The binder covers a surface formed by two helical stretches and a neighboring loop, largely nonpolar but with charged side chains along one side. This surface belongs to a NIF system FeS cluster assembly NifU C-terminal domain-containing protein from Candidatus Azambacteria, and the binder is a 122-residue nanobody. All structures here are computed, so every effect on binding is a prediction rather than a measurement.

Target sequence: MTKDSKAKIRKVLNAIRPALALHAGDVELVDFEKKSGVVTLRLKGGCMACPFSPMTGKEIEKILKREAAEVKKVKIIN

Starting nanobody, numbered sequentially along the chain: DVQLVESGGGSVQAGGSLRLSCAASGRTSNIRVHAWFRQAPGKEREFVVAIILALDSPSYADSVKGRFTISVDNAKDTVYLQMNSLKPEDTAVYYCAAVRQDEDTGENTPYWGLGTQVTVSS

Folding the sequences together gives this model.
């Protein structure tokens, strides 16, 4: 189940990655903790923490929760 | 190269509606994302909406959710933004964007239009 969850999360992230290119950004799946539902992502390139960033961690979290029900929260690291 | 041309901007009273169009031409095969952004005077460009075609579900900024609708006509390579219940805060230059993924390398390349002005008066 955990490896199926990671595969689904990666598939969703790969679908998102073209959108991140709009700001020269990218994303990497660092970890998924199934018990808590926490996905840890590393953002690359563009400013994802900037208040004016258009494809923010908040929007990535919305998409992941919608497409992978086991996701409860997204943590962003650099 | 992909060329994007916006149209449909203009002036409208608060509460009104506008429909923006974005016509894509050139090398339009394998576009993965269509998006709209906007930039108000003195502010950074902000996200309005994107549709990631593989997910077939748009993502809207909270400020426009329920008022704006993105649609795509693949046969015409044209993207629309229906803007209802417009507010003065929606005044901005609206930019169409698209991302094409190279079929061989997988490289994602963004393309931007020149923008169309939307002005919403009180």
């Amino acid at each position: 189940m955990t490896k199926d969850s990671k595969a689904k999360i990666r598939k969703v992230l790969n679908a998102i990655r073209p959108a991140l290119a709009l700001h020269a950004g990218d994303v990497e799946l660092v970890d998924f903790e199934k018990k808590s539902g926490v996905v840890t992502l590393r953002l690359k390139g563009g400013c994802m923490a900037c208040p004016f960033s258009p494809m923010t961690g908040k929007e990535i979290e919305k998409i992941l929760k919608r497409e992978a029900a086991e996701v409860k929260k997204v943590k962003i690291i650099n | 190269d992909v060329q994007l041309v916006e149209s449909g901007g203009g002036s409208v009273q608060a509460g009104g509606s506008l429909r923006l169009s974005c016509a894509a031409s050139g090398r339009t095969s394998n576009i993965r994302v269509h998006a709209w952004f906007r930039q108000a005077p003195g502010k950074e460009r902000e996200f309005v909406v994107a549709i990631i075609l593989a997910l077939d579900s748009p993502s809207y900024a909270d400020s426009v959710k329920g008022r704006f609708t993105i649609s795509v006509d693949n046969a015409k390579d044209t993207v629309y933004l229906q803007m209802n219940s417009l507010k003065p805060e929606d005044t901005a230059v609206y930019y169409c964007a698209a991302v094409r993924q190279d079929e061989d390398t997988g490289e994602n390349t963004p393309y931007w239009g020149l923008g169309t002005q939307v002005t919403v008066s009180s």

Initially, the binder's CDR1 and CDR3 gather around target Pro18, Ala19 and Leu22. CDR2 spans target Ala15 and the helix running through Glu59 and Glu67, while framework residues meet the loop carrying Phe52, Pro54 and Met55. Each design is built on and compared with the reference, the best sequence up to that point.

Tyrosine in place of His34, in CDR1, is predicted to be advantageous. Neither residue touches the target steadily, although binder Glu46 gains a contact with target Phe52. The benefit may be indirect, perhaps through better support for the binding loops. Tyr34 enters the reference.

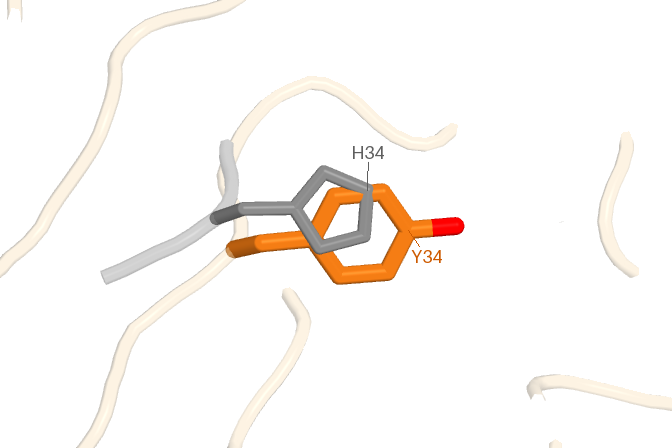
Tyrosine in place of His34, with no target residue near enough to draw; close-ups show old side chains in gray, new ones in orange and target residues in blue. Each close-up shows one of several predicted models, with close polar atoms joined by dashes; some don't hold up in repeat predictions, and the text doesn't count them.

Isoleucine in place of Pro110, in CDR3, is predicted to be tolerated. Both nonpolar side chains rest against target Leu22, and a new contact between binder Phe47 and target His23 brings no clear gain. The reference keeps proline.

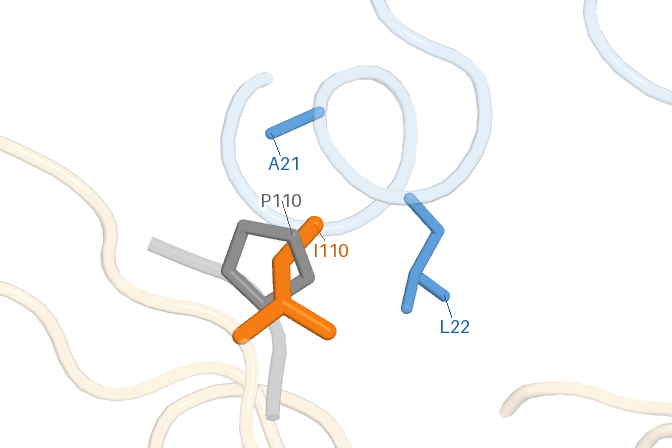
Isoleucine in place of Pro110, beside target Ala21 and Leu22.

A design with valine in place of Ile52, glutamate in place of Ser57, leucine in place of Val99 and isoleucine in place of Asn108 is a far poorer predicted binder. No reliable bound arrangement emerges. The original residues all engage the target: Ile52 at Ala15, Ile16 and Ala19, Ser57 by a hydrogen bond to Arg66, and the CDR3 pair around Pro18. Disturbing them together leaves the cause unresolved.

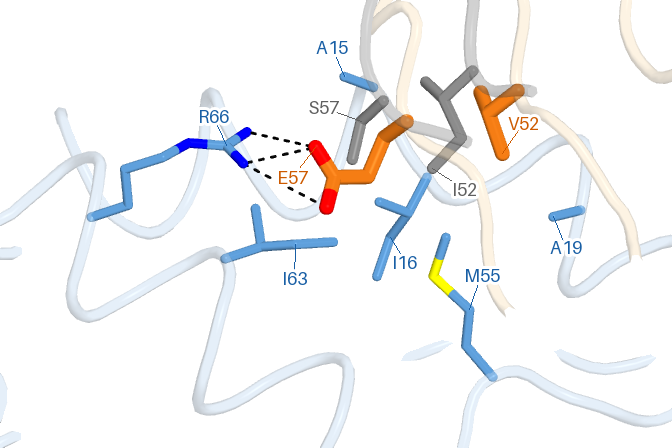
Valine in place of Ile52 and glutamate in place of Ser57, with target Ala15, Ile16, Ala19 and Arg66.

Combining leucine in place of Val33, valine in place of Ala50, tyrosine in place of Ala54 and arginine in place of Leu55 is expected to reduce affinity sharply. The complex cannot be modeled with confidence. In the reference, Val33 lies against target Pro18 and Ala19, and Leu55 against Ala15 and Glu67. All four replacements are larger, so crowding is plausible, though none is individually implicated.

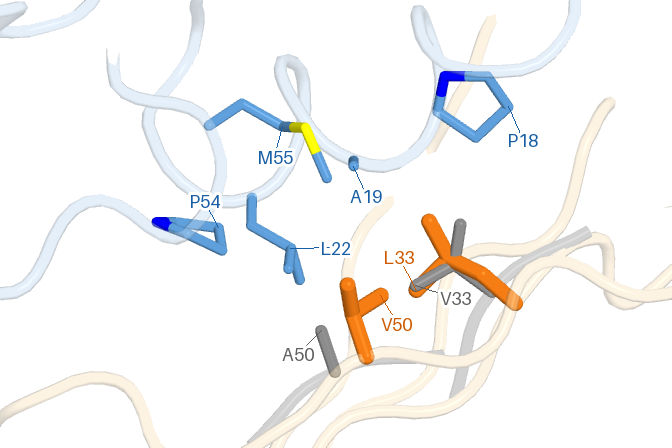
Leucine in place of Val33 and valine in place of Ala50, near target Pro18, Ala19 and Pro54.

With leucine in place of Ile31, glycine in place of Asp56, threonine in place of Gln101 and leucine in place of Asn108, the nanobody is predicted to bind much more weakly. Leu108 extends the asparagine's contact with target Pro18 to Arg17 and Ala21, while binder Glu46 loses target Phe52. The other three positions make little or no contact, so the interface offers no clear explanation.

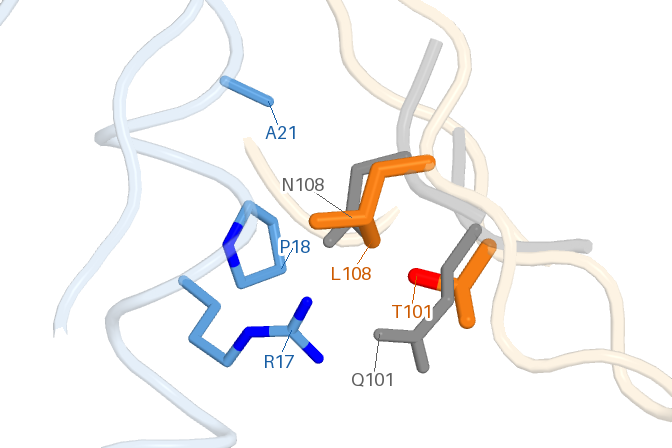
Leucine in place of Asn108 and threonine in place of Gln101, beside target Arg17, Pro18 and Ala21.

Alanine in place of Arg32, aspartate in place of Tyr34, threonine in place of Gln101 and proline in place of Asn108 are together predicted to be very damaging. Yet Ala32, Thr101 and Pro108 all meet target Pro18, and Pro108 adds Ala21. The cost may lie within the nanobody, where aspartate replaces a favorable aromatic residue and proline restricts CDR3.

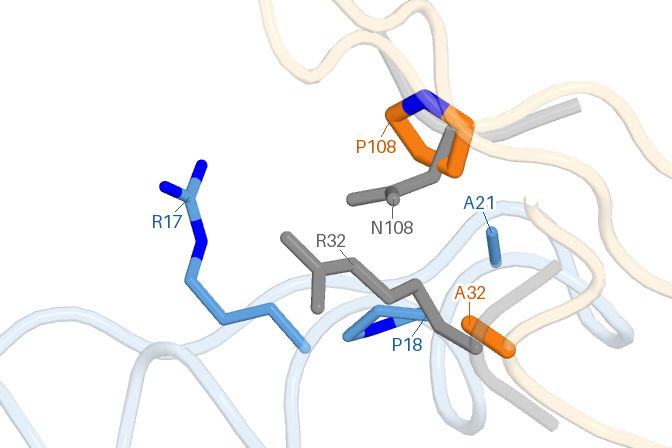
Proline in place of Asn108 and alanine in place of Arg32, around target Arg17, Pro18 and Ala21.

Tyrosine in place of Ser57, in CDR2, is expected to enhance affinity. The serine hydrogen-bonds to target Arg66, whereas the tyrosine hydrogen-bonds to Glu59 and lies against Glu59, Ile63 and Arg66. A broad ring can cover both isoleucine and the hydrocarbon portions of charged side chains, which probably outweighs binder Ile52 losing target Ala19. Tyr57 joins Tyr34 in the reference.

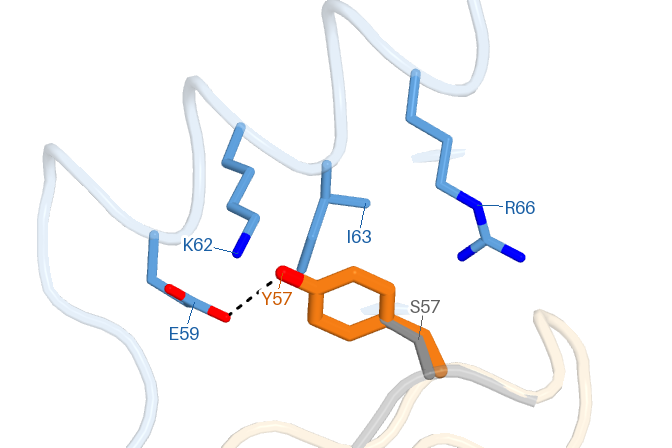
Tyrosine in place of Ser57, against target Glu59, Ile63 and Arg66.

Aspartate in place of Leu55, also in CDR2, is predicted to diminish binding greatly. Leucine contacts target Ala15 and Glu67, and its backbone hydrogen-bonds to Arg66. Aspartate only grazes Ala15, and binder Tyr57 loses its hold on target Glu59. Removing nonpolar cover while bringing a negative charge near Glu67 is the likely problem, and contacts gained at target Ala19 and Leu22 do not compensate.

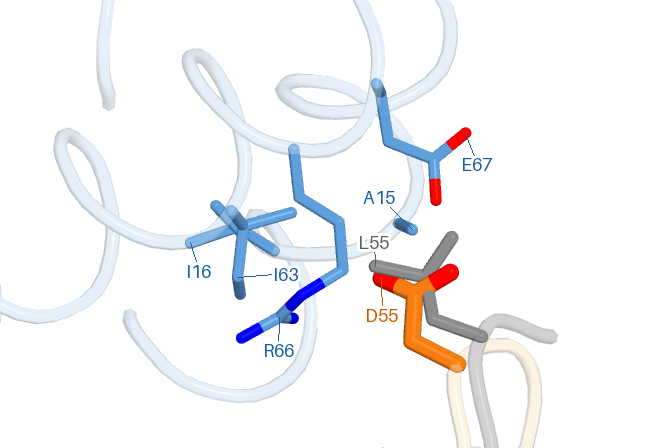
Aspartate in place of Leu55, near target Ala15, Arg66 and Glu67.

A design carrying leucine in place of Ala50, alanine in place of Pro58, tryptophan in place of Arg100 and isoleucine in place of Pro110 is a better predicted binder. Where Ala50 only brushes target Pro54, leucine reaches Ala19, Leu22, Pro54 and Met55, linking helix and loop. Ile110 sits more firmly on target Leu22, while Ala58 and Trp100 make no steady contact. Nearby, the binder gains some packing at target Ala19 and Ala21 and loses some at Met55 and Glu59. Better nonpolar filling may help, but the gain belongs to the set, and all four substitutions pass into the reference.

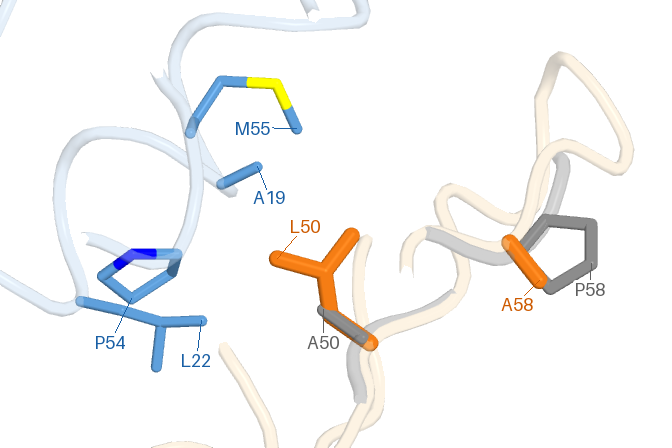
Leucine in place of Ala50 and alanine in place of Pro58, with target Ala19, Leu22, Pro54 and Met55.

Asparagine in place of Leu50, lysine in place of Leu55, arginine in place of Asp56 and methionine in place of Tyr57 yield a design predicted to bind far more weakly. Lys55 forms a salt bridge with target Glu67 but gives up Ala15 and the backbone bond to Arg66. Asn50 only skims the nonpolar patch, and Met57 retains target Ile63 and Arg66 without bonding to Glu59. The new charge pair seems insufficient to offset the combined losses.

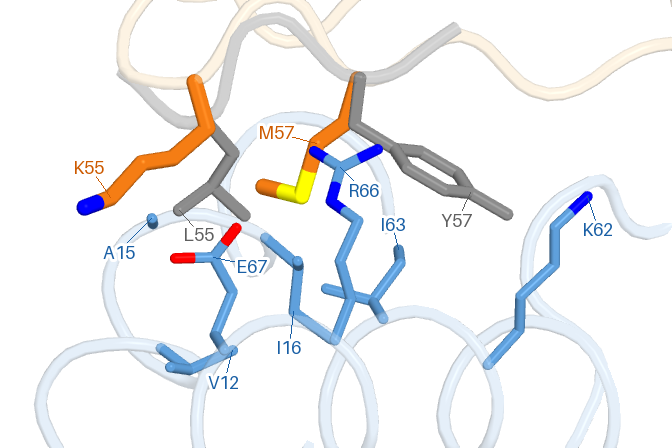
Lysine in place of Leu55 and methionine in place of Tyr57, near target Ala15, Ile63, Arg66 and Glu67.

Tyrosine in place of Leu55 is predicted to be damaging. The ring preserves leucine's contacts and backbone hydrogen bond and adds target Val12 and Ile63, so lost contacts cannot explain the result. A rigid, bulky ring may simply fit between the helices less comfortably. Leucine stays.

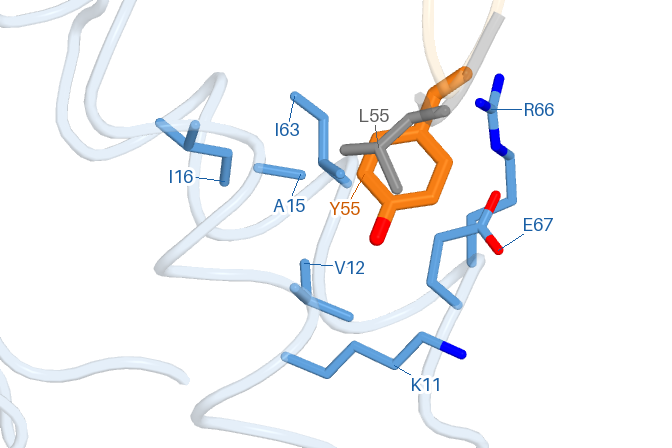
Tyrosine in place of Leu55, among target Val12, Ala15, Ile63 and Glu67.

Glutamine in place of Arg32, in CDR1, is expected to leave affinity about the same. Either side chain lies against target Pro18, suggesting that this contact needs no positive charge. The reference retains arginine.

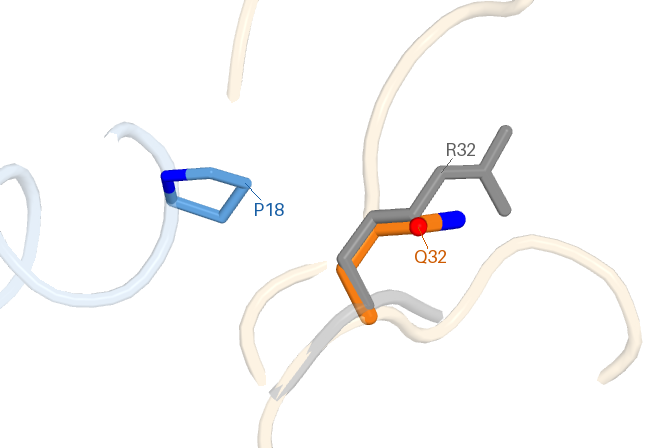
Glutamine in place of Arg32, beside target Pro18.

Together, lysine in place of Arg32, lysine in place of Ala35, asparagine in place of Ile52 and alanine in place of Ser59 are expected to reduce affinity severely. The model finds no dependable way to dock this design. Lys35 would put a charge near target Leu22, Asn52 would bring a polar group to Ile16 and Ala19, and Ala59 cannot keep serine's hydrogen bond to target Glu59. Any of these could contribute.

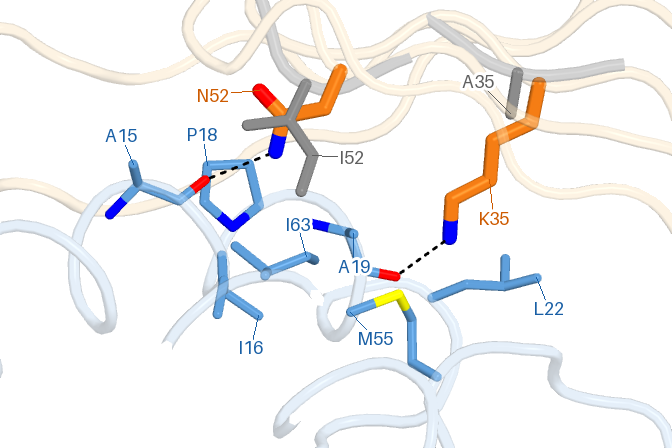
Asparagine in place of Ile52 and lysine in place of Ala35, near target Ile16, Ala19 and Leu22.

Phenylalanine in place of Tyr57 is predicted to be tolerated. The hydrogen bond to target Glu59 disappears, but the ring still covers Ile63 and Arg66 and adds Lys62, while binder Ser59 settles against Glu59. This suggests that the ring matters more than the hydroxyl. Tyrosine remains in the reference.

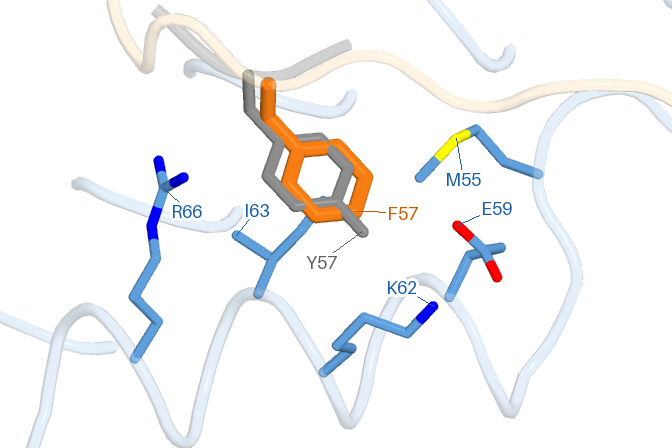
Phenylalanine in place of Tyr57, with target Glu59, Lys62, Ile63 and Arg66.

Arginine in place of Glu103, in CDR3, makes no appreciable difference to predicted binding. Neither residue contacts the target steadily, which probably explains why reversing the charge matters so little. The substitution is not kept.

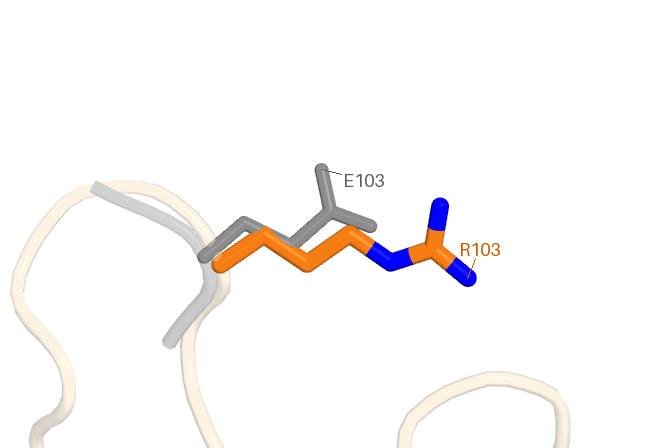
Arginine in place of Glu103, with no target residue close enough to show.

With valine in place of Leu50, the design is an equally good predicted binder, or nearly so. Valine touches only target Pro54, giving up Ala19, Leu22 and Met55. Leucine's longer reach therefore appears dispensable, which cautions against crediting it alone for the earlier gain. The reference is unchanged.

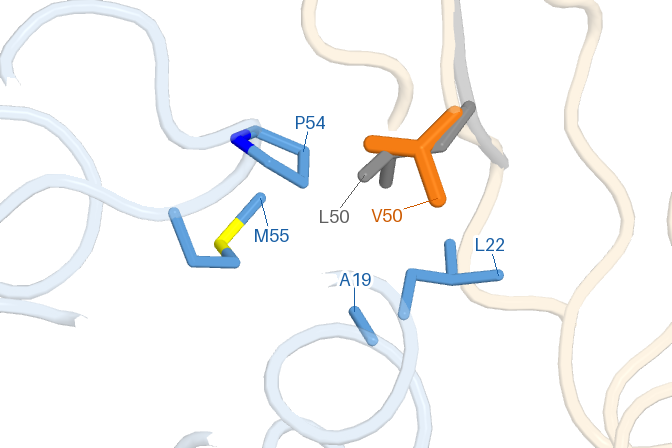
Valine in place of Leu50, facing target Ala19, Leu22, Pro54 and Met55.

Glycine in place of Leu50, valine in place of Ile52, threonine in place of Asp56 and phenylalanine in place of Tyr57 are jointly predicted to diminish binding. Gly50 has no steady contact, and Val52 meets target Ala15 instead of Ile16 and Ala19. Position 56 still only brushes target Arg66, and Phe57 sits as it does when tolerated alone. Thinner packing at positions 50 and 52 is thus a reasonable suspect.

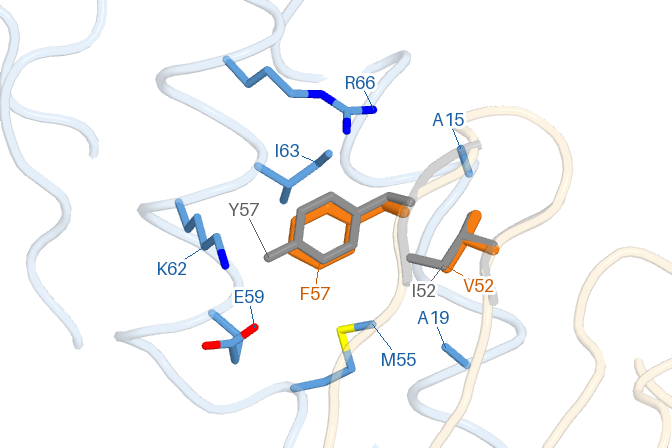
Phenylalanine in place of Tyr57 and valine in place of Ile52, with target Ala15, Ala19, Ile63 and Arg66.

A design with glutamine in place of Arg32, tyrosine in place of Leu50, threonine in place of Ile52 and tryptophan in place of Ile110 is a much poorer predicted binder. Its placement on the target is uncertain. Gln32 is tolerated alone, so suspicion falls on two large rings replacing side chains that meet target Leu22, and on a smaller, more polar residue facing Ile16 and Ala19.

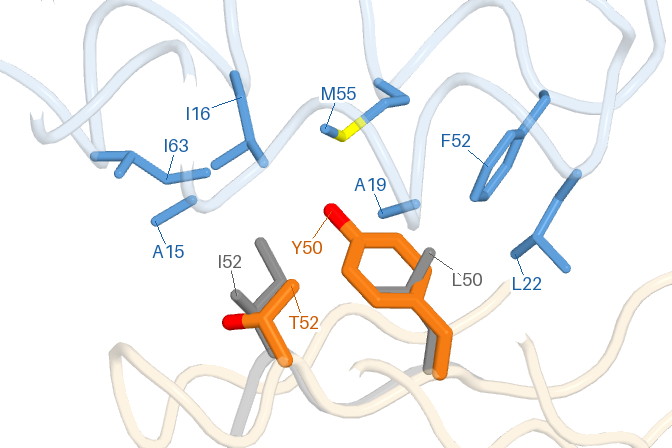
Tyrosine in place of Leu50 and threonine in place of Ile52, near target Ile16, Ala19 and Leu22.

The best design overall carries Tyr34, Leu50, Tyr57, Ala58, Trp100 and Ile110. It is predicted to bind far more tightly than the starting nanobody, with a confidently modeled interface.

Final sequence: DVQLVESGGGSVQAGGSLRLSCAASGRTSNIRVYAWFRQAPGKEREFVVLIILALDYASYADSVKGRFTISVDNAKDTVYLQMNSLKPEDTAVYYCAAVWQDEDTGENTIYWGLGTQVTVSS

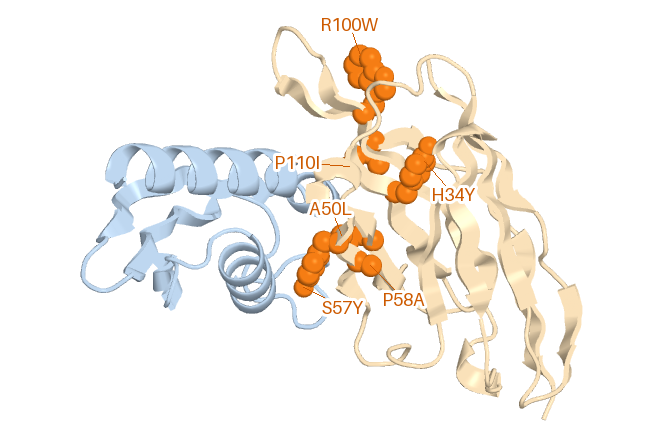
The final complex, with the target pale blue, the binder pale orange and side chains that differ from the start as orange spheres.

The predictions favor moderately sized nonpolar side chains over the target's Ile16, Pro18, Ala19, Leu22, Pro54 and Met55. Binder Val33, Ile52, Val99 and Ile110 provide these, along with leucine or valine at position 50 and the framework rings of Phe37 and Phe47. Every design replacing Ile52 fares worse, though it is never changed alone. Along the charged helix, the models prefer an aromatic ring at binder position 57 over target Ile63 and Arg66, and leucine at position 55 between target Ala15 and Glu67, with binder Ser59 hydrogen-bonding to target Glu59. Binder Tyr34 is favored despite making no steady contact, while positions 32 and 103 accept a change of charge.

The predictions argue against aspartate or tyrosine at position 55 and, less directly, against polar groups or bulky rings at binder positions 50, 52 and 110. On this surface, well-fitted nonpolar packing appears to count for more than extra contacts or an added salt bridge.